Biochemist: The target is a MarR family DNA-binding transcriptional regulator from Actinomycetes.

Target sequence: MTSSNSADALTIEQQICYAMHTTVRTFDAVYRELLAEHGLSYPQYIALMAIGEHGPLTVGALGEHMRLDSGTLSPLLKRMEAAGLVGRTRDPADERRVLVALTDPGRDRLAAVADVPRTIAARSGLTLPQLAELRRTLEQLTATLQETRD

Starting minibinder: QSELDKMETFLYSEIDLYAVYVNHAKKVVKRNGNLPGDVAQYEEYKRILKFYEEQLAIVQALKAAQ

Folding the sequences together gives this model.
């Protein structure tokens, strides 16, 4: 029977916005903690997965998978190479191509972090259907808000 | 020493992450035709990246002094 609909809507909106910001910060912290045990940044972790799944591949192809320019990707790969996780070689069949592939230590590192997504999902306390619904709702909200921009 | 090593690891992780954010935000600015909100986000990520890079340089100098 309350007539304060606009005030209630603004309060709920503020709560959702705060919840989303808090969730992102918490996800970052959990990822940072889990990956730090293995000496990896989040982008290095994504690179390991991409190279493990699609490699050997050119730096350009890796950039396409990661949606990164070479200027951003090169420093990250250089540190991964210095850490012994990846190797760069010229393709013997085409010397114009430089291929990136996991080393044996790189494959071991990828295996060691293979459980990270499952660990985060388990810590969330949500079932897989609940996580899928949350993803869908967030994607829908994002698309709707983006449509209002000029 | 171990404290400085942990700080360096943290800073490399943040630099990697914000370098990705800068790259993505730059593409969004271009794709959407330089919308002011997108430009502001891109500039903010660049400032944060620069801050972490400056902090890393300090930590590395402190480690070199030990």
């Amino acid at each position: 029977m309350t007539s304060s609909n606009s005030a209630d809507a603004l309060t709920i909106e503020q709560q959702i916005c705060y919840a989303m910001h808090t969730t992102v910060r918490t996800f970052d912290a959990v990822y940072r903690e889990l990956l730090a045990e293995h000496g990896l940044s989040y982008p290095q972790y994504i690179a390991l997965m991409a190279i493990g799944e699609h490699g050997p591949l050119t730096v350009g192809a890796l950039g396409e998978h990661m949606r990164l320019d070479s200027g951003t990707l090169s420093p990250l790969l250089k540190r991964m190479e210095a850490a012994g996780l990846v190797g760069r070689t010229r393709d013997p069949a085409d010397e114009r191509r430089v291929l990136v592939a996991l080393t044996d230590p790189g494959r071991d590192r990828l295996a060691a972090v293979a459980d990270v997504p499952r660990t985060i999902a388990a810590r969330s306390g949500l079932t897989l259907p609940q996580l899928a619904e949350l993803r869908r709702t967030l994607e829908q909200l994002t698309a709707t808000l983006q449509e209002t921009r000029d | 020493q171990s404290e400085l090593d942990k700080m360096e690891t943290f800073l490399y992780s943040e630099i990697d992450l914000y370098a990705v954010y800068v790259n993505h935000a730059k593409k969004v600015v271009k794709r959407n035709g330089n919308l002011p909100g997108d430009v502001a986000q891109y500039e903010e990520y660049k400032r944060i990246l620069k801050f972490y890079e400056e902090q890393l340089a300090i930590v590395q100098a402190l480690k070199a002094a030990q």

Structural biologist: Every structure and change in binding here is predicted, not measured.

Biochemist: What does N23D/K27Q do to the binder?

Structural biologist: Binder Asn23 rests against target Leu68 and hydrogen-bonds to Asp69 and Thr72, while Lys27 bonds to the target's Arg67 backbone. Predicted binding is stronger, making this mutant the parent sequence. Asp23 keeps those partners, now bonding to Asp69's backbone, and Gln27 preserves the Arg67 bond. Aspartate may suit a backbone amide, but either replacement could be responsible.

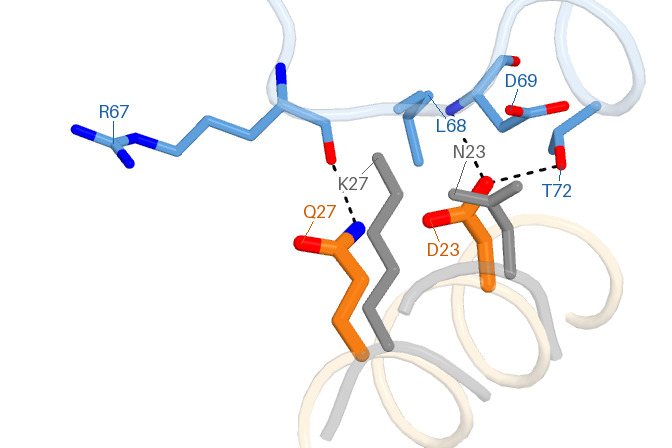
N23D/K27Q near target Arg67, Leu68, Asp69 and Thr72, with old side chains gray, new ones orange and target residues blue. Here and below, any dashes link polar atoms that lie close in one sampled model; the discussion ignores those that don't recur across predictions.

Biochemist: And D16G/D23N/D38S?

Structural biologist: Asp16 contacts target Ser41, Pro43 and Leu76 and pairs with Arg79; Asp23 bonds to target Thr72, and Asp38 pairs with target Arg149. Predicted binding is much weaker, with no reliable placement. Losing both salt bridges is a plausible cause.

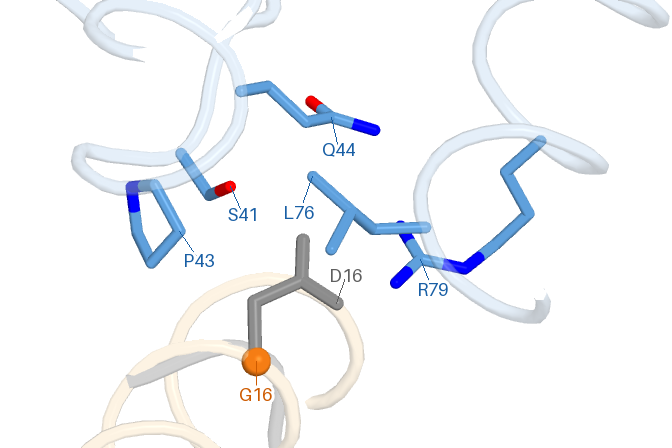
D16G on the earlier pose, near target Ser41, Pro43, Leu76 and Arg79.

Biochemist: What about Y12D/A19Y/D38K?

Structural biologist: Tyr12 lies against target Arg79, Ala19 grazes target Thr72, and Asp38 bridges to target Arg149. The combination is predicted to impair binding severely, leaving the pose uncertain. Lost aromatic packing and a lysine facing arginine may both contribute.

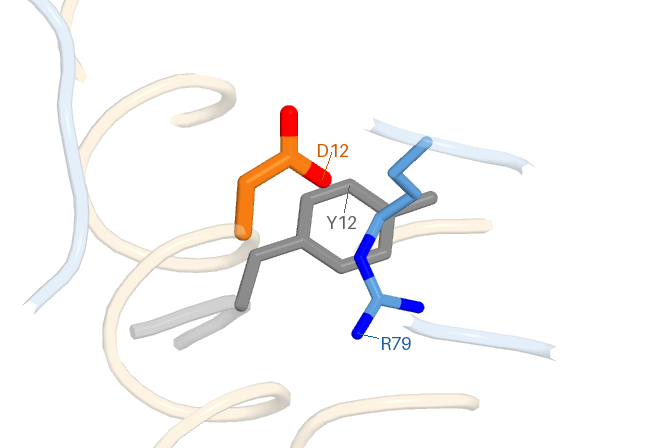
Y12D beside target Arg79.

Biochemist: How does F10V/E14R/Y21E/G37F fare?

Structural biologist: On the target, Arg32 meets binder Phe10 and Glu14, Asp28 hydrogen-bonds to Tyr21, and Arg149 brushes Gly37. Predicted binding is greatly reduced. None of the new residues holds a contact, and binder Leu35 and Asp38 lose Arg149. Putting like charges opposite Arg32 and Asp28 probably hurts.

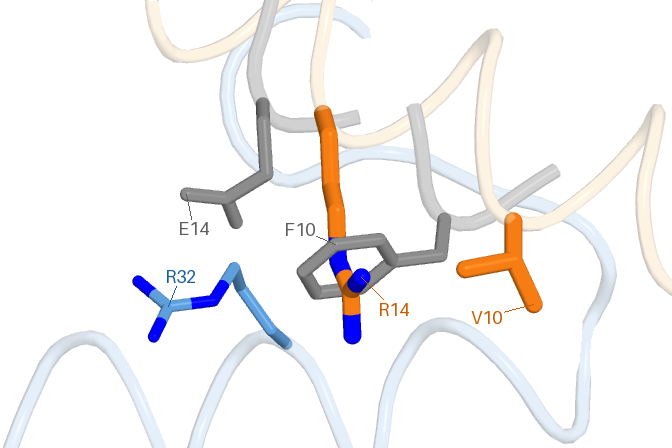
E14R/F10V beside target Arg32.

Biochemist: And N32K/D38Q?

Structural biologist: Binder Asn32 skims target Gln146 and Arg149, the salt-bridge partner of Asp38. Predicted binding is weaker. Gln38 and binder Leu35 lose Arg149, while Lys32 sits near it, apparently exchanging attraction for repulsion.

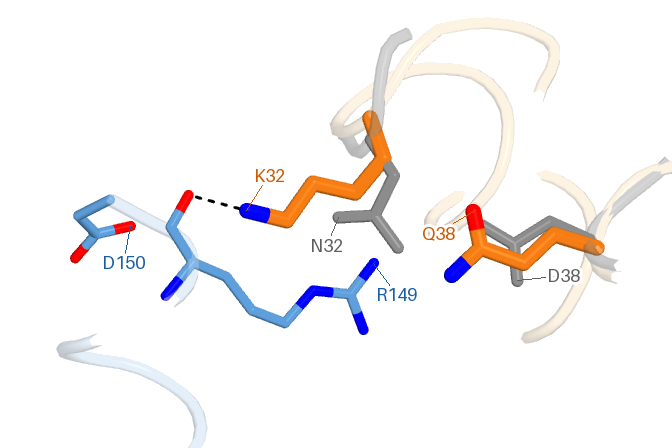
N32K/D38Q near target Arg149 and Asp150, with the old binder laid onto the new pose.

Biochemist: What happens with D16A/L17K/A19G?

Structural biologist: Asp16 bonds to target Ser41 and Arg79; Leu17 brushes target Asp28 and Pro43, and Ala19 target Thr72. Predicted binding is far weaker, without a dependable pose. Alanine cannot make aspartate's polar bonds, and glycine may loosen the helix.

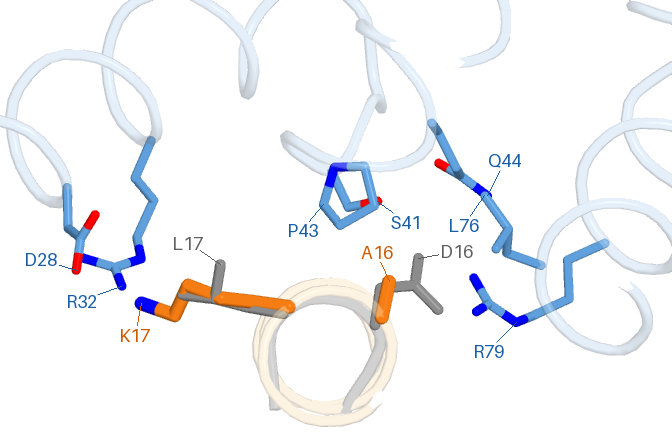
D16A/L17K on the earlier pose, near target Asp28, Ser41, Pro43 and Arg79.

Biochemist: And Y12D/E14L/Q27N/D38E?

Structural biologist: The original residues engage target Arg79, Arg32, Arg67 and Arg149, respectively. Predicted binding is sharply reduced, and the binder has no convincing placement. Removing the ring at 12 and the charge at 14 could explain it.

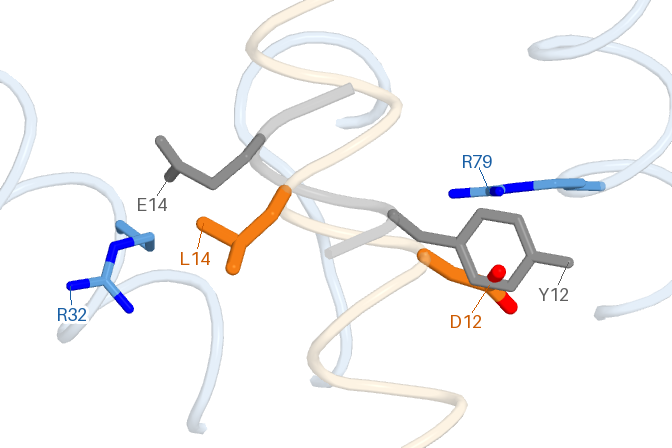
Y12D/E14L with target Arg32 and Arg79.

Biochemist: What of F10Y/L17M/D23W/L35I?

Structural biologist: Phe10 meets target Arg32, Leu17 grazes target Asp28 and Pro43, Asp23 bonds to target Asp69 and Thr72, and Leu35 leans on target Arg149. These replacements are predicted to impair binding. Met17 reaches target Tyr42 and Ile35 target Asp150, but Trp23 lacks aspartate's hydrogen bonds and binder Gln27 loses its own. Those losses may outweigh the new packing.

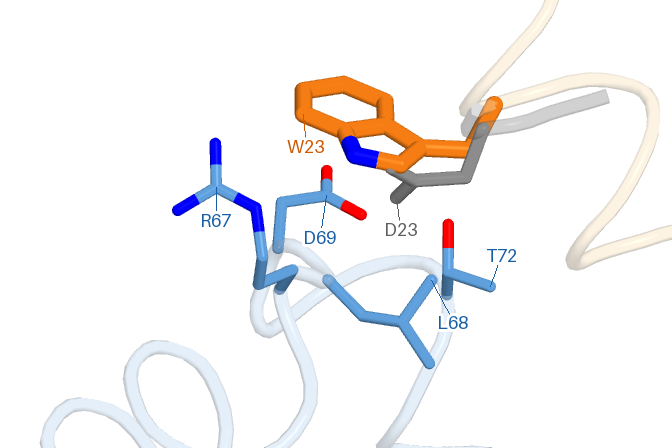
D23W among target Arg67, Leu68, Asp69 and Thr72.

Biochemist: And Y12F/E14P/Q27Y/D38E?

Structural biologist: These positions again contact target Arg79, Arg32, Arg67 and Arg149. Predicted binding is much weaker, with no trustworthy pose. Proline is a suspect, since it removes a salt-bridging acid and tends to break helices.

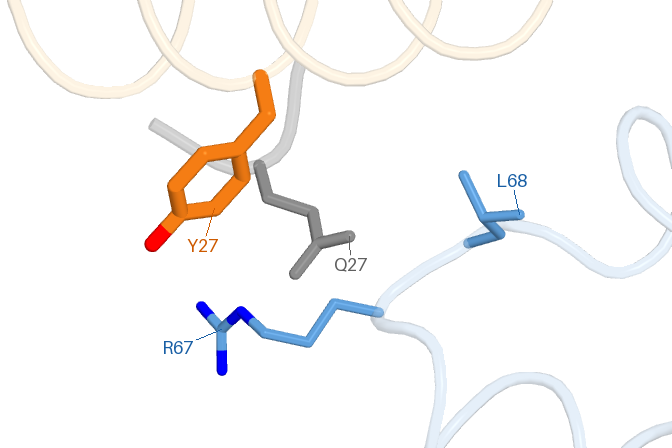
Q27Y beside target Arg67 and Leu68.

Biochemist: How about F10Y/A19S/Y21K/F51S?

Structural biologist: Phe10, Ala19 and Tyr21 meet target Arg32, Thr72 and Asp28, respectively; Phe51 has no lasting target contact. Predicted binding is improved, and this becomes the parent sequence. Tyr10, Ser19 and Lys21 touch those partners only lightly, while binder His24 gains a hydrogen bond to the target's Arg67 backbone. That bond, or lysine's attraction to Asp28, may help, though no replacement is isolated.

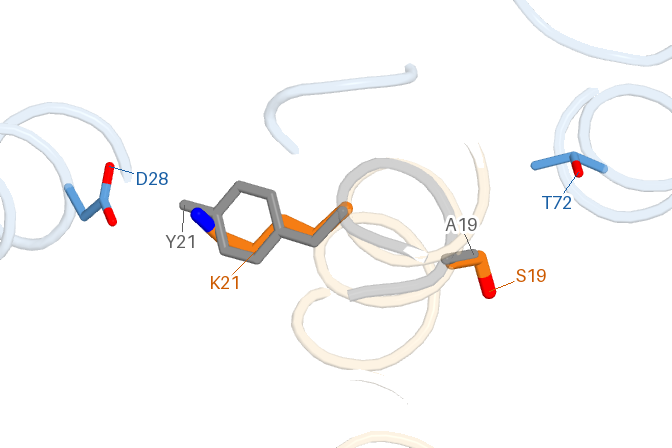
Y21K/A19S with target Asp28 and Thr72.

Biochemist: And Y12W/D16W/V20S?

Structural biologist: Tyr12 and Asp16 share target Arg79, and Val20 nestles against target Pro43 and Leu68. Predicted binding is greatly reduced, and the pose is unresolved. Trp16 probably crowds a site suited to a small acid, while Ser20 gives up hydrophobic surface.

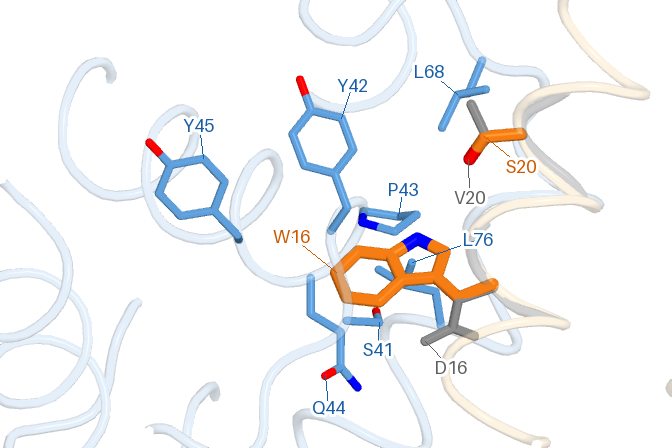
D16W/V20S on the earlier pose, near target Ser41, Pro43, Leu68 and Leu76.

Biochemist: What does S19A/D23F/Q27K do?

Structural biologist: Ser19 grazes target Thr72, Asp23 bonds to target Asp69 and Thr72, and Gln27 to target Arg67. Predicted binding is weaker. Phe23 packs without hydrogen bonding, and binder positions 24 and 27 lose their Arg67 bonds, suggesting that this stretch needs polar partners.

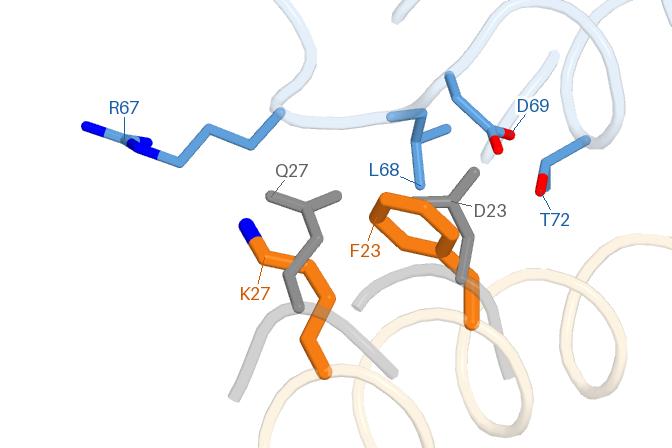
D23F/Q27K near target Arg67, Leu68, Asp69 and Thr72.

Biochemist: And S19A/K21V/L35I?

Structural biologist: Ser19 and Lys21 brush target Thr72 and Asp28, while Leu35 lies along target Arg149. The mutant has reduced predicted binding. Val21 loses contact, Ile35 hardly reaches Arg149, and binder His24 releases target Arg67 and Leu68. Several small losses may add up.

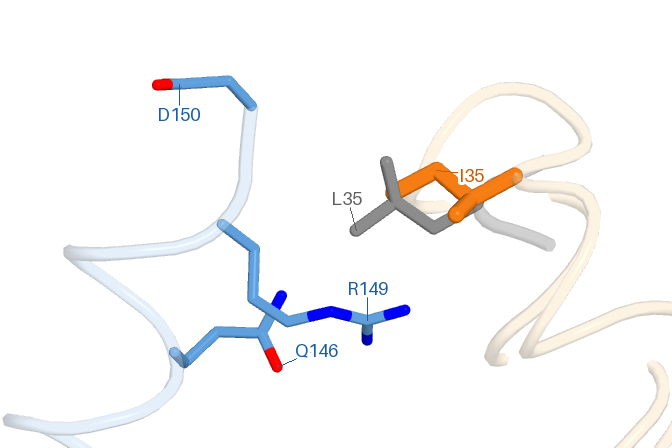
L35I near target Gln146, Arg149 and Asp150.

Biochemist: What about Y12F/K21Y/H24I/Q27R?

Structural biologist: Tyr12 meets target Arg79, Lys21 skims target Asp28, and His24 and Gln27 bond to the target's Arg67 backbone. This set is predicted to impair binding. Phe12 and Tyr21 retain their partners, but both backbone bonds disappear and binder Asp23 sits near the like-charged target Asp69. Either effect could matter.

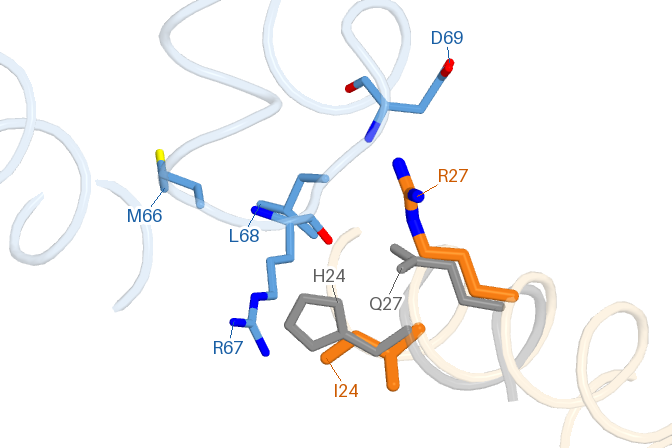
Q27R/H24I beside target Met66, Arg67, Leu68 and Asp69.

Biochemist: And S19D/L35K/D38L?

Structural biologist: Ser19 lightly touches target Thr72; Leu35 and Asp38 hold target Arg149. Predicted binding is far weaker. The salt bridge goes, Lys35 faces Arg149, and binder Asp23 lies near target Asp69. These unfavorable charge changes probably outweigh a new hydrogen bond from binder Asn32 to Arg149.

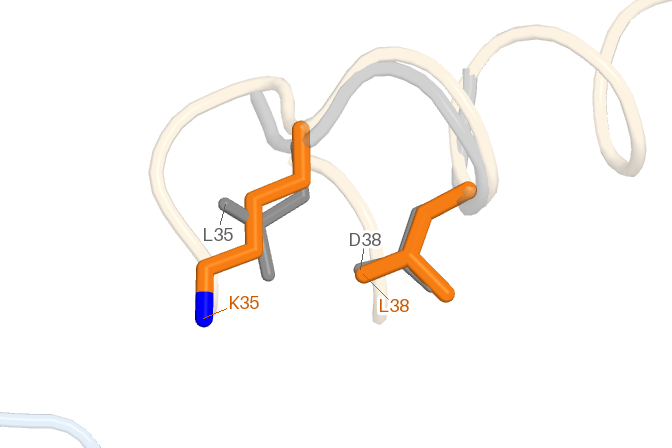
L35K/D38L with the old binder laid onto the new pose and no target residue close enough to draw.

Biochemist: How does V20M/H24W compare?

Structural biologist: Val20 contacts target Pro43 and Leu68, and His24 target Arg67 and Leu68. Predicted binding is essentially unchanged, so the parent sequence stays. Both keep their partners, with Met20 adding target Tyr42 and Trp24 a bond to the target's Met66 backbone. The contacts don't explain why no gain follows.

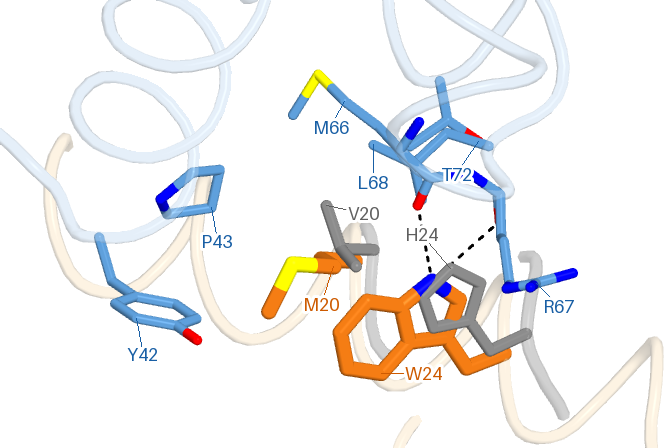
V20M/H24W among target Tyr42, Pro43, Met66, Arg67 and Leu68.

Biochemist: And D23N/L35M/D38N?

Structural biologist: Asp23 bonds to target Asp69 and Thr72, while Leu35 and Asp38 engage target Arg149. Predicted binding is reduced. Asn23 still bonds to both partners, but Met35 only grazes Arg149 and Asn38 loses it, making that site the likelier cause.

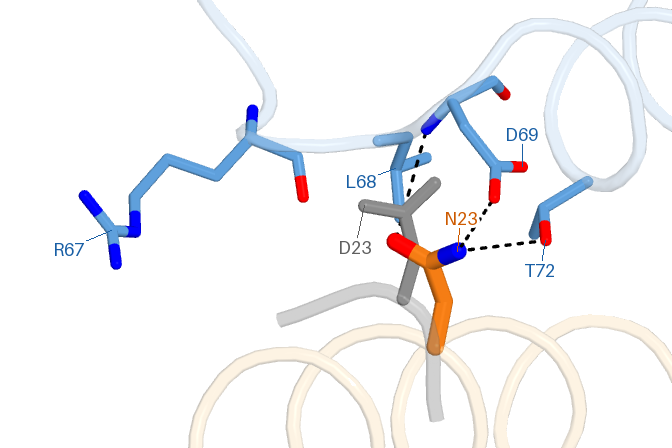
D23N near target Arg67, Leu68, Asp69 and Thr72.

Biochemist: What happens with T9A/Y12W/Q55K?

Structural biologist: Tyr12 rests on target Arg79; Thr9 and Gln55 have no persistent target contact. The replacements are predicted to improve binding and are carried forward. Trp12 keeps Arg79, binder Tyr10 settles against target Arg32, and Ala9 and Lys55 remain unengaged. The broader ring may cover arginine better, although its contribution is not isolated.

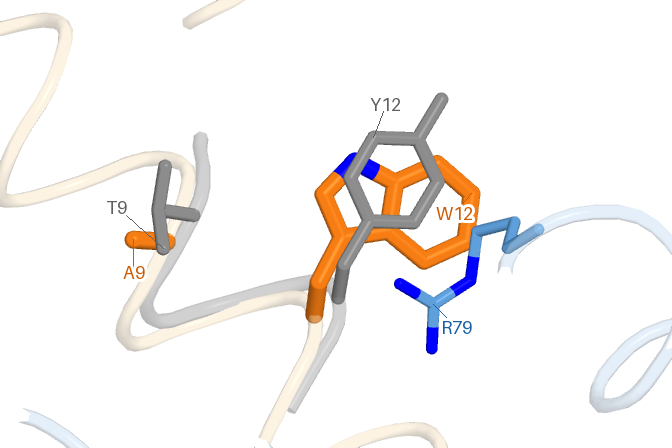
Y12W/T9A with target Arg79.

Biochemist: Which design is best overall?

Structural biologist: That mutant, whose predicted binding is much stronger than the starting design's. It carries T9A/F10Y/Y12W/A19S/Y21K/N23D/K27Q/F51S/Q55K.

Final sequence: QSELDKMEAYLWSEIDLYSVKVDHAKQVVKRNGNLPGDVAQYEEYKRILKSYEEKLAIVQALKAAQ

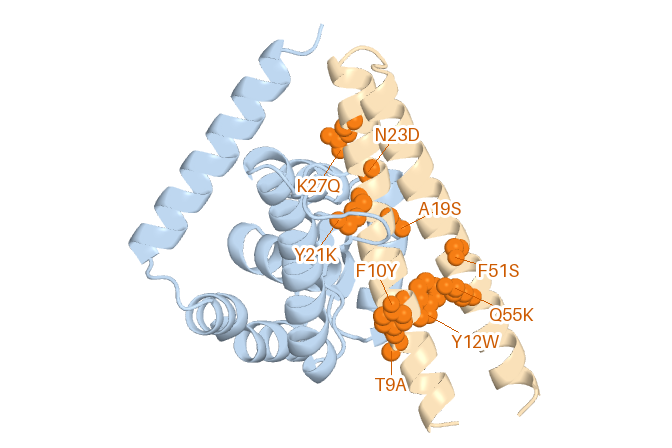
The final complex, with the target pale blue, the binder pale orange and side chains differing from the start as orange spheres.

Biochemist: What does this target want from a binder?

Structural biologist: The predictions favor giving target arginines both an acid for their charge and a ring or hydrophobic side chain to lie against. Binder Glu14 and Tyr10 serve Arg32, Asp16 and Trp12 serve Arg79, and Asp38 and Leu35 serve Arg149. Asp16 also hydrogen-bonds to target Ser41.

They also favor valine, or perhaps methionine, at binder position 20 against target Pro43 and Leu68. Binder Asp23, His24 and Gln27 supply hydrogen bonds to target Thr72 and the backbone of Arg67 and Asp69.

They disfavor removing the interface acids, placing positive charges beside target Arg32 or Arg149, putting aromatics at binder position 23, and introducing proline or glycine into the first helix. Since every mutant combines replacements, these preferences at single positions remain inferences.